# Shaping a minibinder for a hemerythrin domain protein

The target is the hemerythrin HHE cation binding domain protein from Methylophaga.

Target sequence: MTDSKIKHSDAITFLKKEHREVEEAFAQYEELGPKAYVGKKKLADKICAELIVHTQLEEEIIYPAFLEKISGQKDLIDEAQVEHDGAKTLIEEIQQMQADEELFDAKVKVLSEYIEHHVEEEEKEMFPLMKKSSLDLLLLGEKLTERKQQLSRS

Starting minibinder: NIKYFYKKLEYLYELIKGKLNKEDFRKYWEFYFALKKIFREFKDEEEVEEKAEKLIKELEKFVEEVLQ

Predicted complex (target, then binder):
């Protein structure tokens, strides 16, 4: 039975779409004027909230499935988890700041570079391994979609 | 032993995160990205460990200067 009307993306397509969306949001942040504090804070908080959800989806669904089916790659997941922890530190700092504080823009910029490096590693190393594995990418995509919907209903 | 080096960077950041000016904040994160570059570009475990240890020693000196 097909699901649906929504063709649930497979896990990789789902995650790539989210990567492009966050990259677009960082680009929009860079276009704001230097004193656009209300817009900067609003957009930065949105980016931070979306990144929290994105990393939670990966930690709850993707990384455990990866470790279960793909042997010999624990270091790749350990590095990704450390990168998530570092990003969460910056996110928490940004969320507690006002946009007119001296380091606000710098922290958002470093977060954007950090996410860029993390995304590149996932797309060039993790995703090819997932494609060659026995992982059910469509089922994982369904789980990602359902969990994201749950997290958004708060 | 990738996790060890990243956890060491995180520990060192926690010591100074409230004391950084803009230039020093950027400099700290350059150490972080340099470590990631080492793990990405080099595959020999002894070479990686040697480069990462050297980088961490440089970061420790930077942290000491900030804490003065």
């Amino acid at each position: 039975m097909t699901d649906s009307k929504i063709k649930h993306s497979d896990a990789i397509t789902f995650l790539k779409k989210e990567h492009r969306e966050v990259e677009e949001a960082f680009a929009q942040y860079e276009e704001l004027g230097p004193k656009a504090y209300v817009g900067k804070k609003k957009l930065a908080d949105k980016i931070c909230a979306e990144l929290i959800v994105h990393t939670q989806l990966e930690e709850e669904i993707i990384y455990p499935a990866f470790l279960e089916k793909i042997s010999g790659q624990k270091d790749l997941i350990d590095e990704a988890q450390v990168e998530h922890d570092g990003a969460k530190t910056l996110i928490e700092e940004i969320q507690q700041m006002q946009a007119d504080e001296e380091l606000f823009d710098a922290k958002v910029k470093v977060l954007s570079e950090y996410i860029e490096h993390h995304v590149e590693e996932e797309e060039k190393e993790m995703f090819p391994l997932m494609k060659k594995s026995s992982l059910d990418l469509l089922l994982l995509g369904e789980k990602l979609t359902e969990r994201k919907q749950q997290l958004s209903r708060s | 032993n990738i996790k060890y080096f990243y956890k060491k960077l995180e520990y060192l950041y926690e010591l100074i995160k409230g004391k950084l000016n803009k230039e020093d904040f950027r400099k700290y994160w350059e150490f972080y990205f340099a470590l990631k570059k080492i793990f990405r570009e080099f595959k020999d475990e002894e070479e990686v460990e040697e480069k990462a240890e050297k980088l961490i020693k440089e970061l420790e000196k930077f942290v000491e200067e900030v804490l003065q």

All structures and outcomes here come from computational prediction, so real binding may differ.

## The binder's aromatic side chains

The first variant, Y6H/F25G, replaces a tyrosine in the binder's first helix and a phenylalanine in its second. Their contacts are unknown, because the starting design cannot be placed reliably on the target. With both mutations in place, the binder is predicted to bind worse, and its position stays uncertain. Glycine removes a large hydrophobic side chain and tends to loosen helices, though either mutation could be responsible.

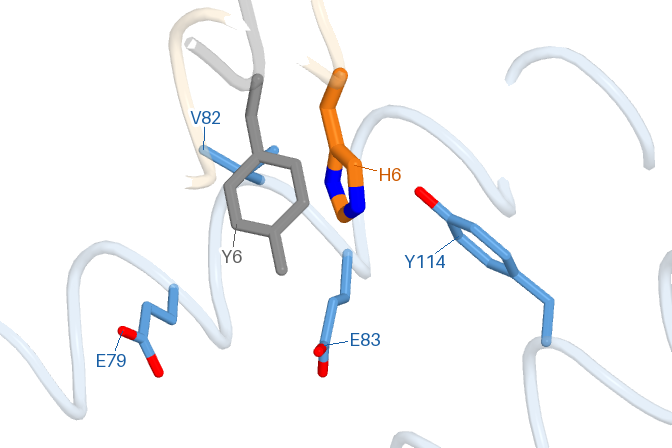
Y6H, with the old side chain in gray, the new one in orange, and target residues E79, V82, E83 and Y114 in blue. Dashes in these pictures mark polar contacts in a single prediction; some don't hold up in repeat predictions, and the text doesn't count them.

W29I/F33H changes two aromatic residues in helix 2, again with no known partners. In this variant, the modelled interaction is weaker than in the starting design. Losing hydrophobic surface is a possible cause, but there is no dependable complex to check.

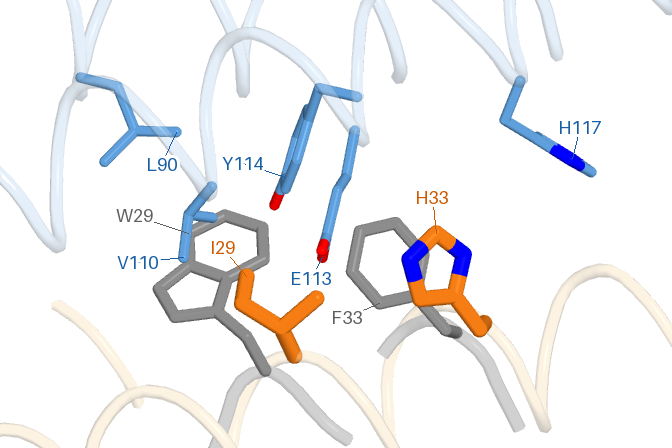
W29I/F33H near target L90, V110, E113, Y114 and H117.

Y13Q trades a helix 1 tyrosine for a flexible amide. The bottom line is poorer predicted binding, with no settled contacts to explain it.

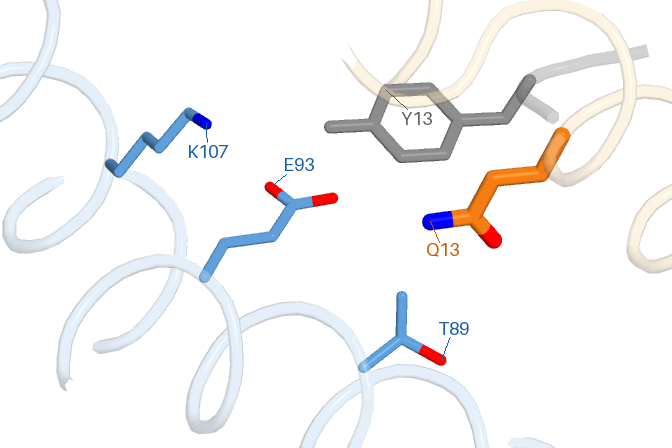
Y13Q near target T89, E93 and K107.

Y13S puts a small hydroxyl-bearing residue at the same position. Given serine, the model expects diminished binding. Placement remains unresolved, but the two results suggest that a polar group alone cannot stand in for this tyrosine.

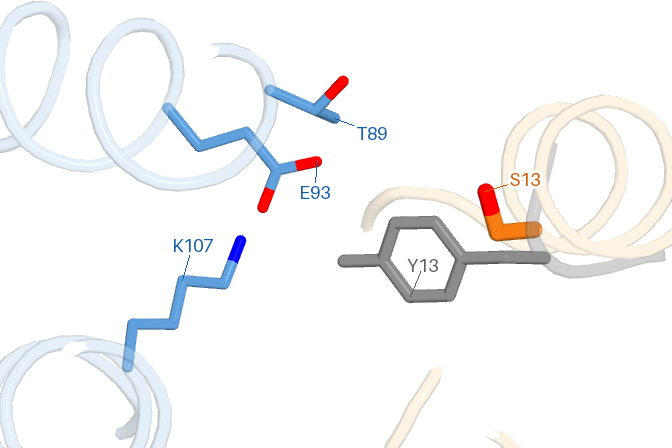
Y13S beside target T89, E93 and K107.

F39Y adds a hydroxyl to a ring in helix 2. With it in place, the binder is expected to bind about as well as before, still without a clear docking site. The starting sequence remains the working design.

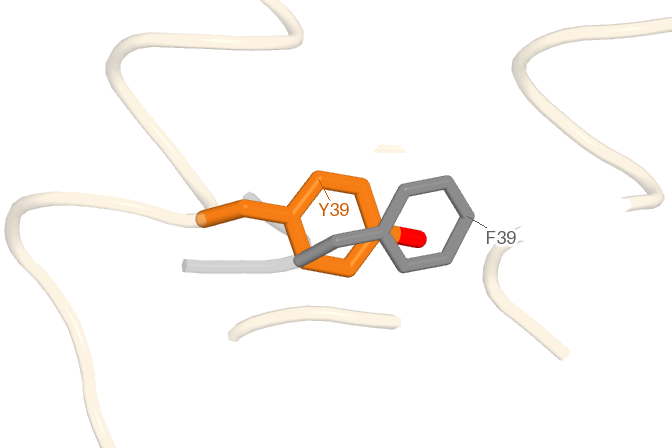
F39Y, with no target residue close enough to draw.

## Along helices 1 and 2

K3Q/R40H replaces a positively charged residue in each of these helices, neither with an established partner. The predicted attachment is about as strong as in the working design, and the pair is not kept. Since neither design docks convincingly, this says little about what those charges could do in a formed interface.

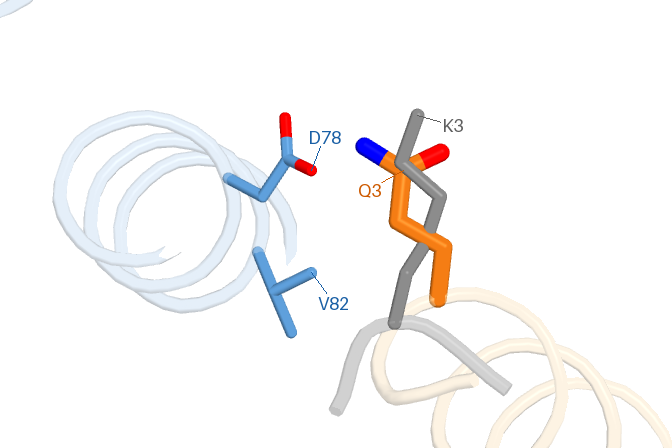
K3Q near target D78 and V82.

Y6F/R26L removes a hydroxyl from helix 1 and swaps a helix 2 arginine for leucine. The old residues' contacts are again unknown. The result is improved predicted binding, and this becomes the working design.

The binder now takes a well-defined position, with its F6 resting against target V82 and its L26 just grazing target V110. Both mutations put more hydrophobic side chains beside valines, which plausibly makes these surfaces easier to bury. Their separate contributions are unknown.

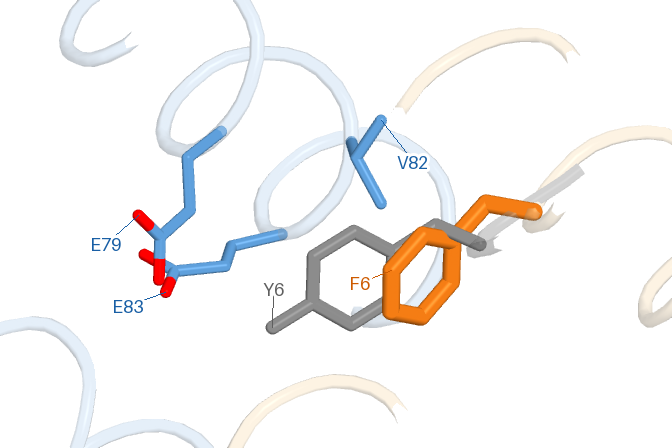
Y6F beside target E79, V82 and E83.

K22W puts a bulky indole in place of a helix 2 lysine that lies against target L103. The model expects greatly diminished binding, and the defined docking arrangement disappears. Although leucine seems a natural partner for tryptophan, this spot may accommodate a slender, flexible chain more easily than a rigid ring system.

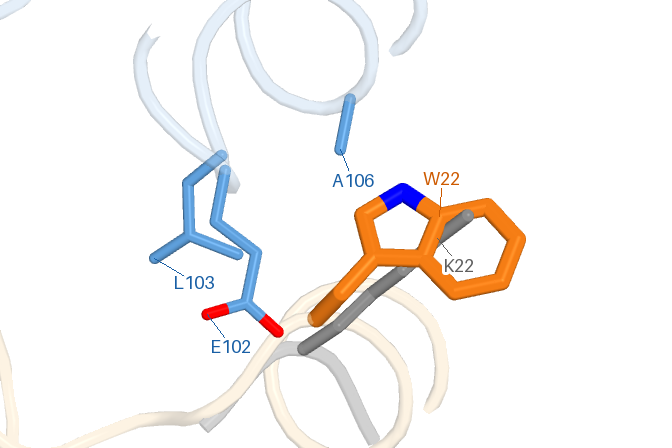
K22W near target E102, L103 and A106.

Y13F/Y32F strips the hydroxyls from two binder tyrosines. Y13 sits against target T89 and E93, hydrogen bonding to the latter. Y32 leans on target Y114 and hydrogen bonds to it and to the backbone of target V82. With both mutations, the binder is predicted to bind far worse and can no longer be placed reliably. Phenylalanine cannot make those hydrogen bonds, so at least one hydroxyl probably matters.

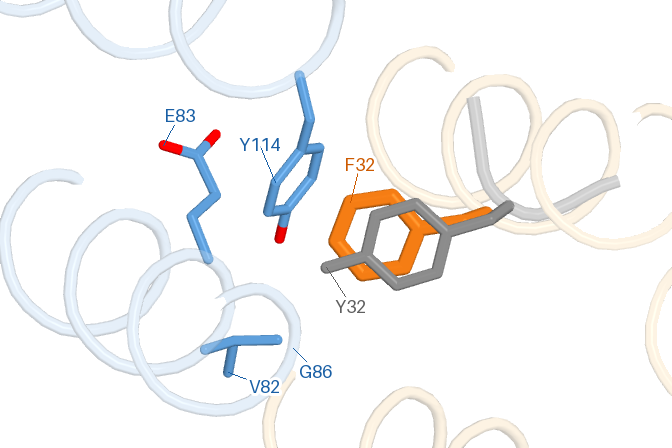
Y32F among target V82, E83, G86 and Y114.

I2V/F25Y shortens binder I2, which touches target E79, and adds a hydroxyl to binder F25, which nestles among target L90, A106, K107 and V110. The modelled interaction is weaker than in the working design, and the binding geometry becomes uncertain. A hydroxyl may be unwelcome in that largely nonpolar patch, though trimming I2 could also contribute.

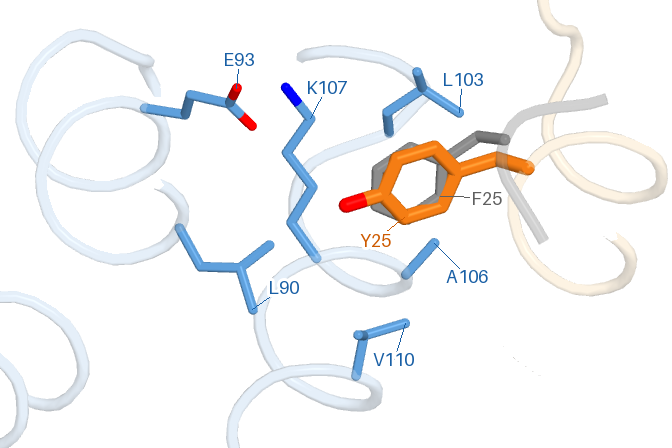
F25Y among target L90, E93, L103, A106, K107 and V110.

E14Q/K36L neutralizes two binder residues. E14 has no lasting contact with the target, while K36 lies against target E83 and forms a salt bridge with it. On balance, predicted binding improves, and both mutations join the working design.

L36 still touches target E83, and Q14 makes no consistent contact. Leucine favors helices and can cover the carbon portion of a glutamate, which may outweigh the lost salt bridge. An indirect benefit from Q14 is also possible.

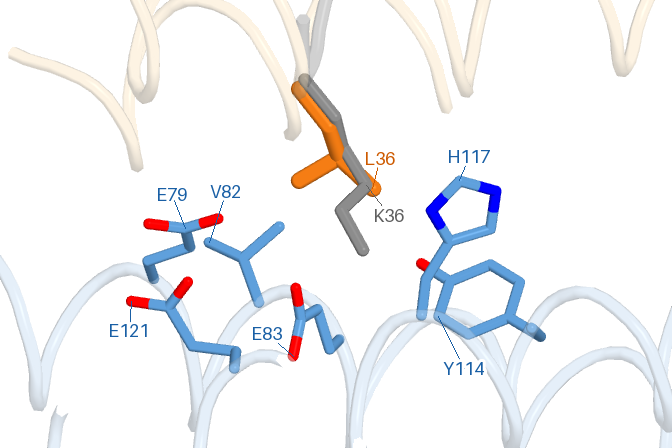
K36L near target E79, V82, E83, Y114, H117 and E121.

## Around target L103, E93 and T89

L20E introduces a negative charge at a binder loop residue that only brushes target L103. Given this mutation, the model expects diminished binding. E20 makes fuller contact with L103, and binder K17 gains packing and a salt bridge with target E93. These gains do not explain the decline, although shielding a carboxylate from water beside a leucine may be costly.

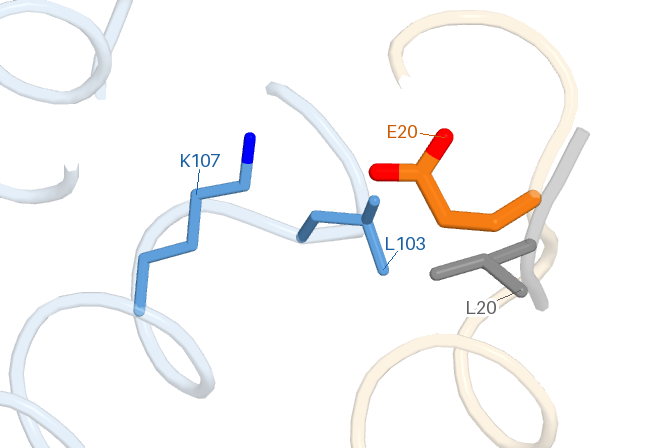
L20E near target L103 and K107.

F25M substitutes a flexible chain for the ring that meets target L90, A106, K107 and V110. With methionine in place, the binder is predicted to bind worse. M25 still reaches A106 and V110 but loses L90 and K107. Being hydrophobic is apparently not enough here, as the broad ring covers more of the patch.

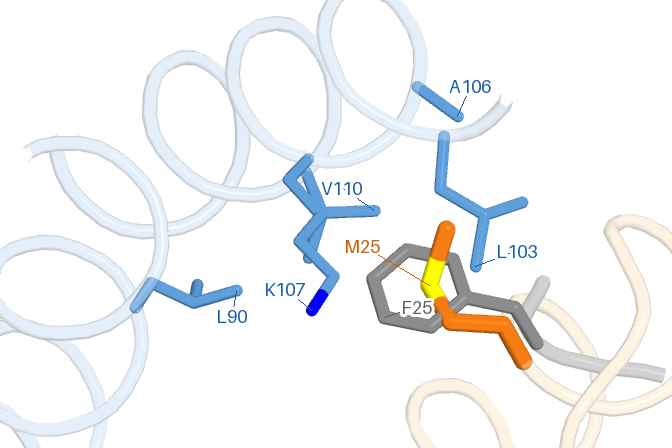
F25M among target L90, L103, A106, K107 and V110.

Y13R puts a positive charge in place of the tyrosine that contacts target T89 and hydrogen bonds to target E93. The computed interaction is far weaker than in the working design, and the binder loses its clear placement. Arginine could in principle pair with E93, but like glutamine and serine, it probably fails to reproduce a flat ring holding a hydroxyl in position.

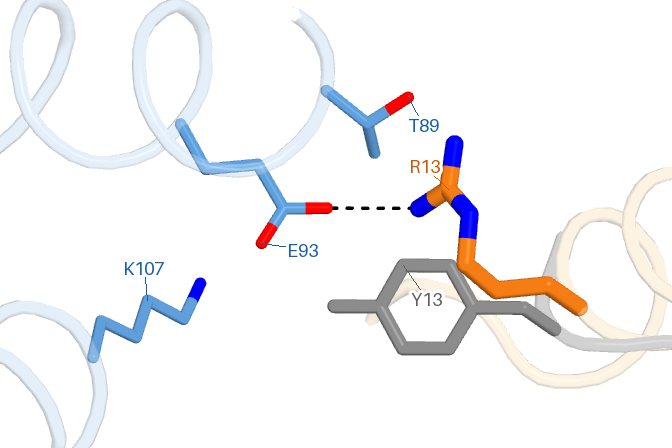
Y13R beside target T89, E93 and K107.

E10R reverses the charge of a helix 1 residue that lightly touches target T89. Overall, predicted binding is essentially unaffected. R10 settles against target D85 and forms a salt bridge, while binder W29 loses contact with target Y114. The gain and loss may cancel, and the working design keeps E10.

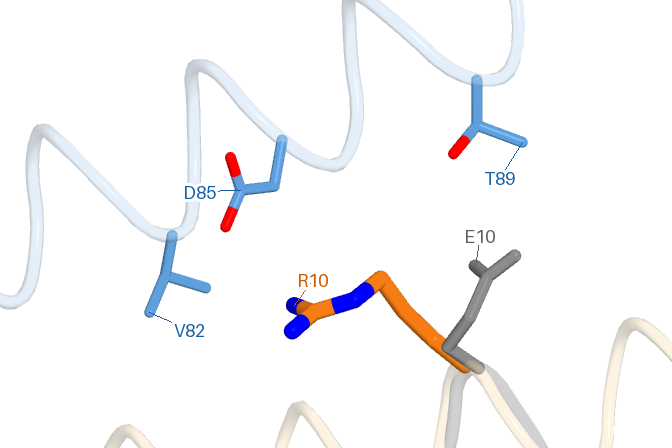
E10R near target V82, D85 and T89.

## Behind the interface

V63A shrinks a residue in the binder's third helix that has no persistent target contact. The model expects roughly unaltered binding. Alanine does not engage the target either, which probably explains the indifference, and the mutation is not carried forward.

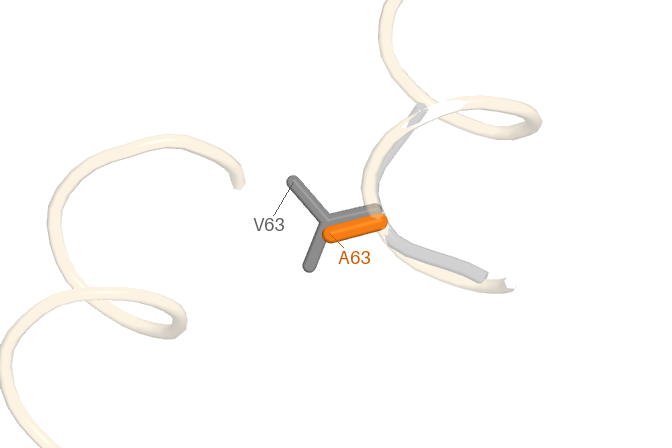
V63A, with no target residue near enough to show.

## The contact face of helix 2

Y32H places a smaller polar ring where the binder's tyrosine rests on target Y114 and hydrogen bonds to both Y114 and the target's V82 backbone. With histidine there, the binder is predicted to bind far better, and the variant becomes the working design.

H32 keeps the packing and hydrogen bond with Y114 but gives up the backbone bond. Meanwhile, binder L36 now reaches Y114 too. A shorter ring may let the helix seat more snugly while preserving a polar link that phenylalanine could not offer.

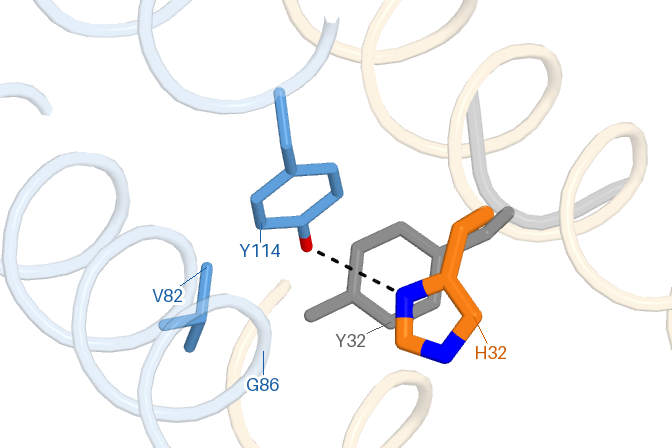
Y32H beside target V82, G86 and Y114.

F25W/R40L enlarges one binder side chain and neutralizes another. F25 at this point contacts target L90, L103, A106, K107 and V110. R40 forms salt bridges with target E79, E83 and E121 and hydrogen bonds to the backbone of target H117. The predicted attachment is far weaker than in the working design.

W25 loses L103, and L40 touches E79 and H117 without any of arginine's polar links. Elsewhere, binder Y13, W29 and F33 part from target T89, G86 and H117, respectively. Removing a positive charge from an acidic cluster is probably costly, and the larger ring may also shift the binder, but the effects cannot be separated.

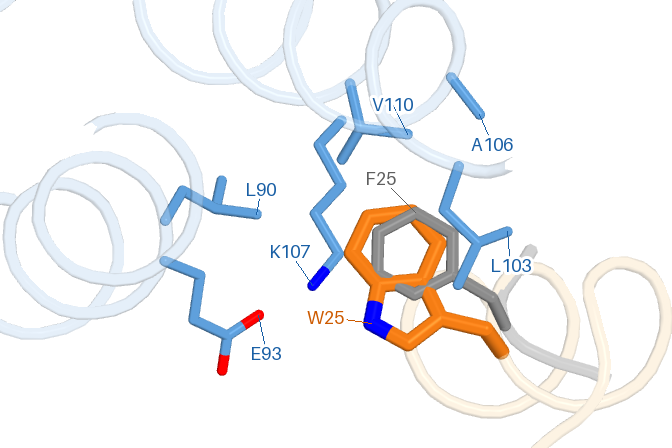
F25W among target L90, E93, L103, A106, K107 and V110.

W29Y/F33Y installs tyrosines on neighboring turns of the helix. Binder W29 covers target G86, L90, V110 and Y114, while binder F33 meets target E113, Y114 and H117. The upshot is poorer predicted binding, so the pair is dropped.

Y29 retains only L90 and V110, and Y33 trades packing against E113 for a hydrogen bond to it. Binder F6 picks up target D85 and G86, while binder F25 loses target L103. Tyrosine may be too small to fill the space beside G86 as tryptophan does, though Y33 could share responsibility.

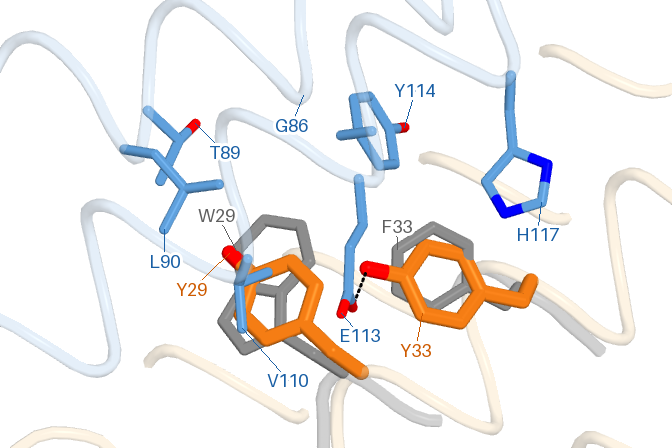
W29Y/F33Y near target G86, T89, L90, V110, E113, Y114 and H117.

## The whole interface

The best design overall carries Y6F/E14Q/R26L/Y32H/K36L. It is predicted to bind far better than the starting design, and its interface is modelled with confidence.

Final sequence: NIKYFFKKLEYLYQLIKGKLNKEDFLKYWEFHFALLKIFREFKDEEEVEEKAEKLIKELEKFVEEVLQ

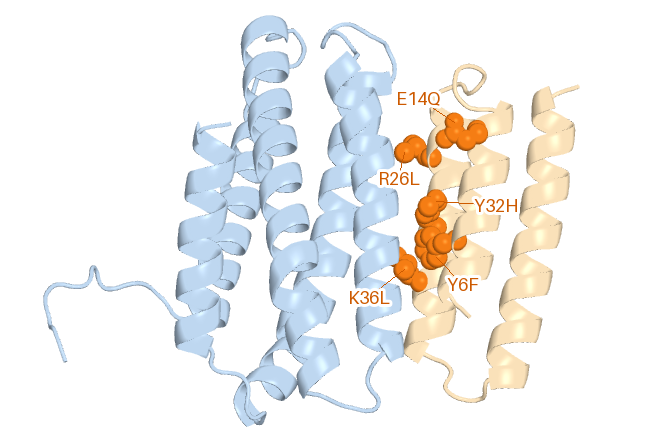
The final complex, with the target in pale blue, the binder in pale orange and the side chains that differ from the start as orange spheres.

The predictions favor a binder whose second helix lays a row of rings against the target. Position 25 suits phenylalanine, which spans the patch around target L90, A106 and V110. Position 32 suits histidine, a compact ring that can hydrogen bond to target Y114, and Y32H is the only gain traceable to a single mutation. Binder W29 and F33 complete the row and appear worth keeping, although they are only ever changed together.

Farther along that helix, the favored design has leucine at 36, against target E83 and Y114, and arginine at 40, among target E79, E83 and E121. Support for both comes from paired mutations. On helix 1, the predictions favor tyrosine at 13, offering both a ring and a hydrogen bond to target E93. Hydrophobic binder residues I2 and F6 meet target V82, and binder K3 pairs with target D78, despite the nearby positive charge of target K74.

The predictions argue against glutamine, serine or arginine at binder position 13, glutamate at 20, tryptophan at 22 and methionine at 25. They also caution against pursuing salt bridges for their own sake, since new ones to target D85 and E93 come with no overall gain. What the models favor is closely fitting rings and hydrophobic side chains, with polar partners kept for target E93, Y114 and the acidic cluster around E79.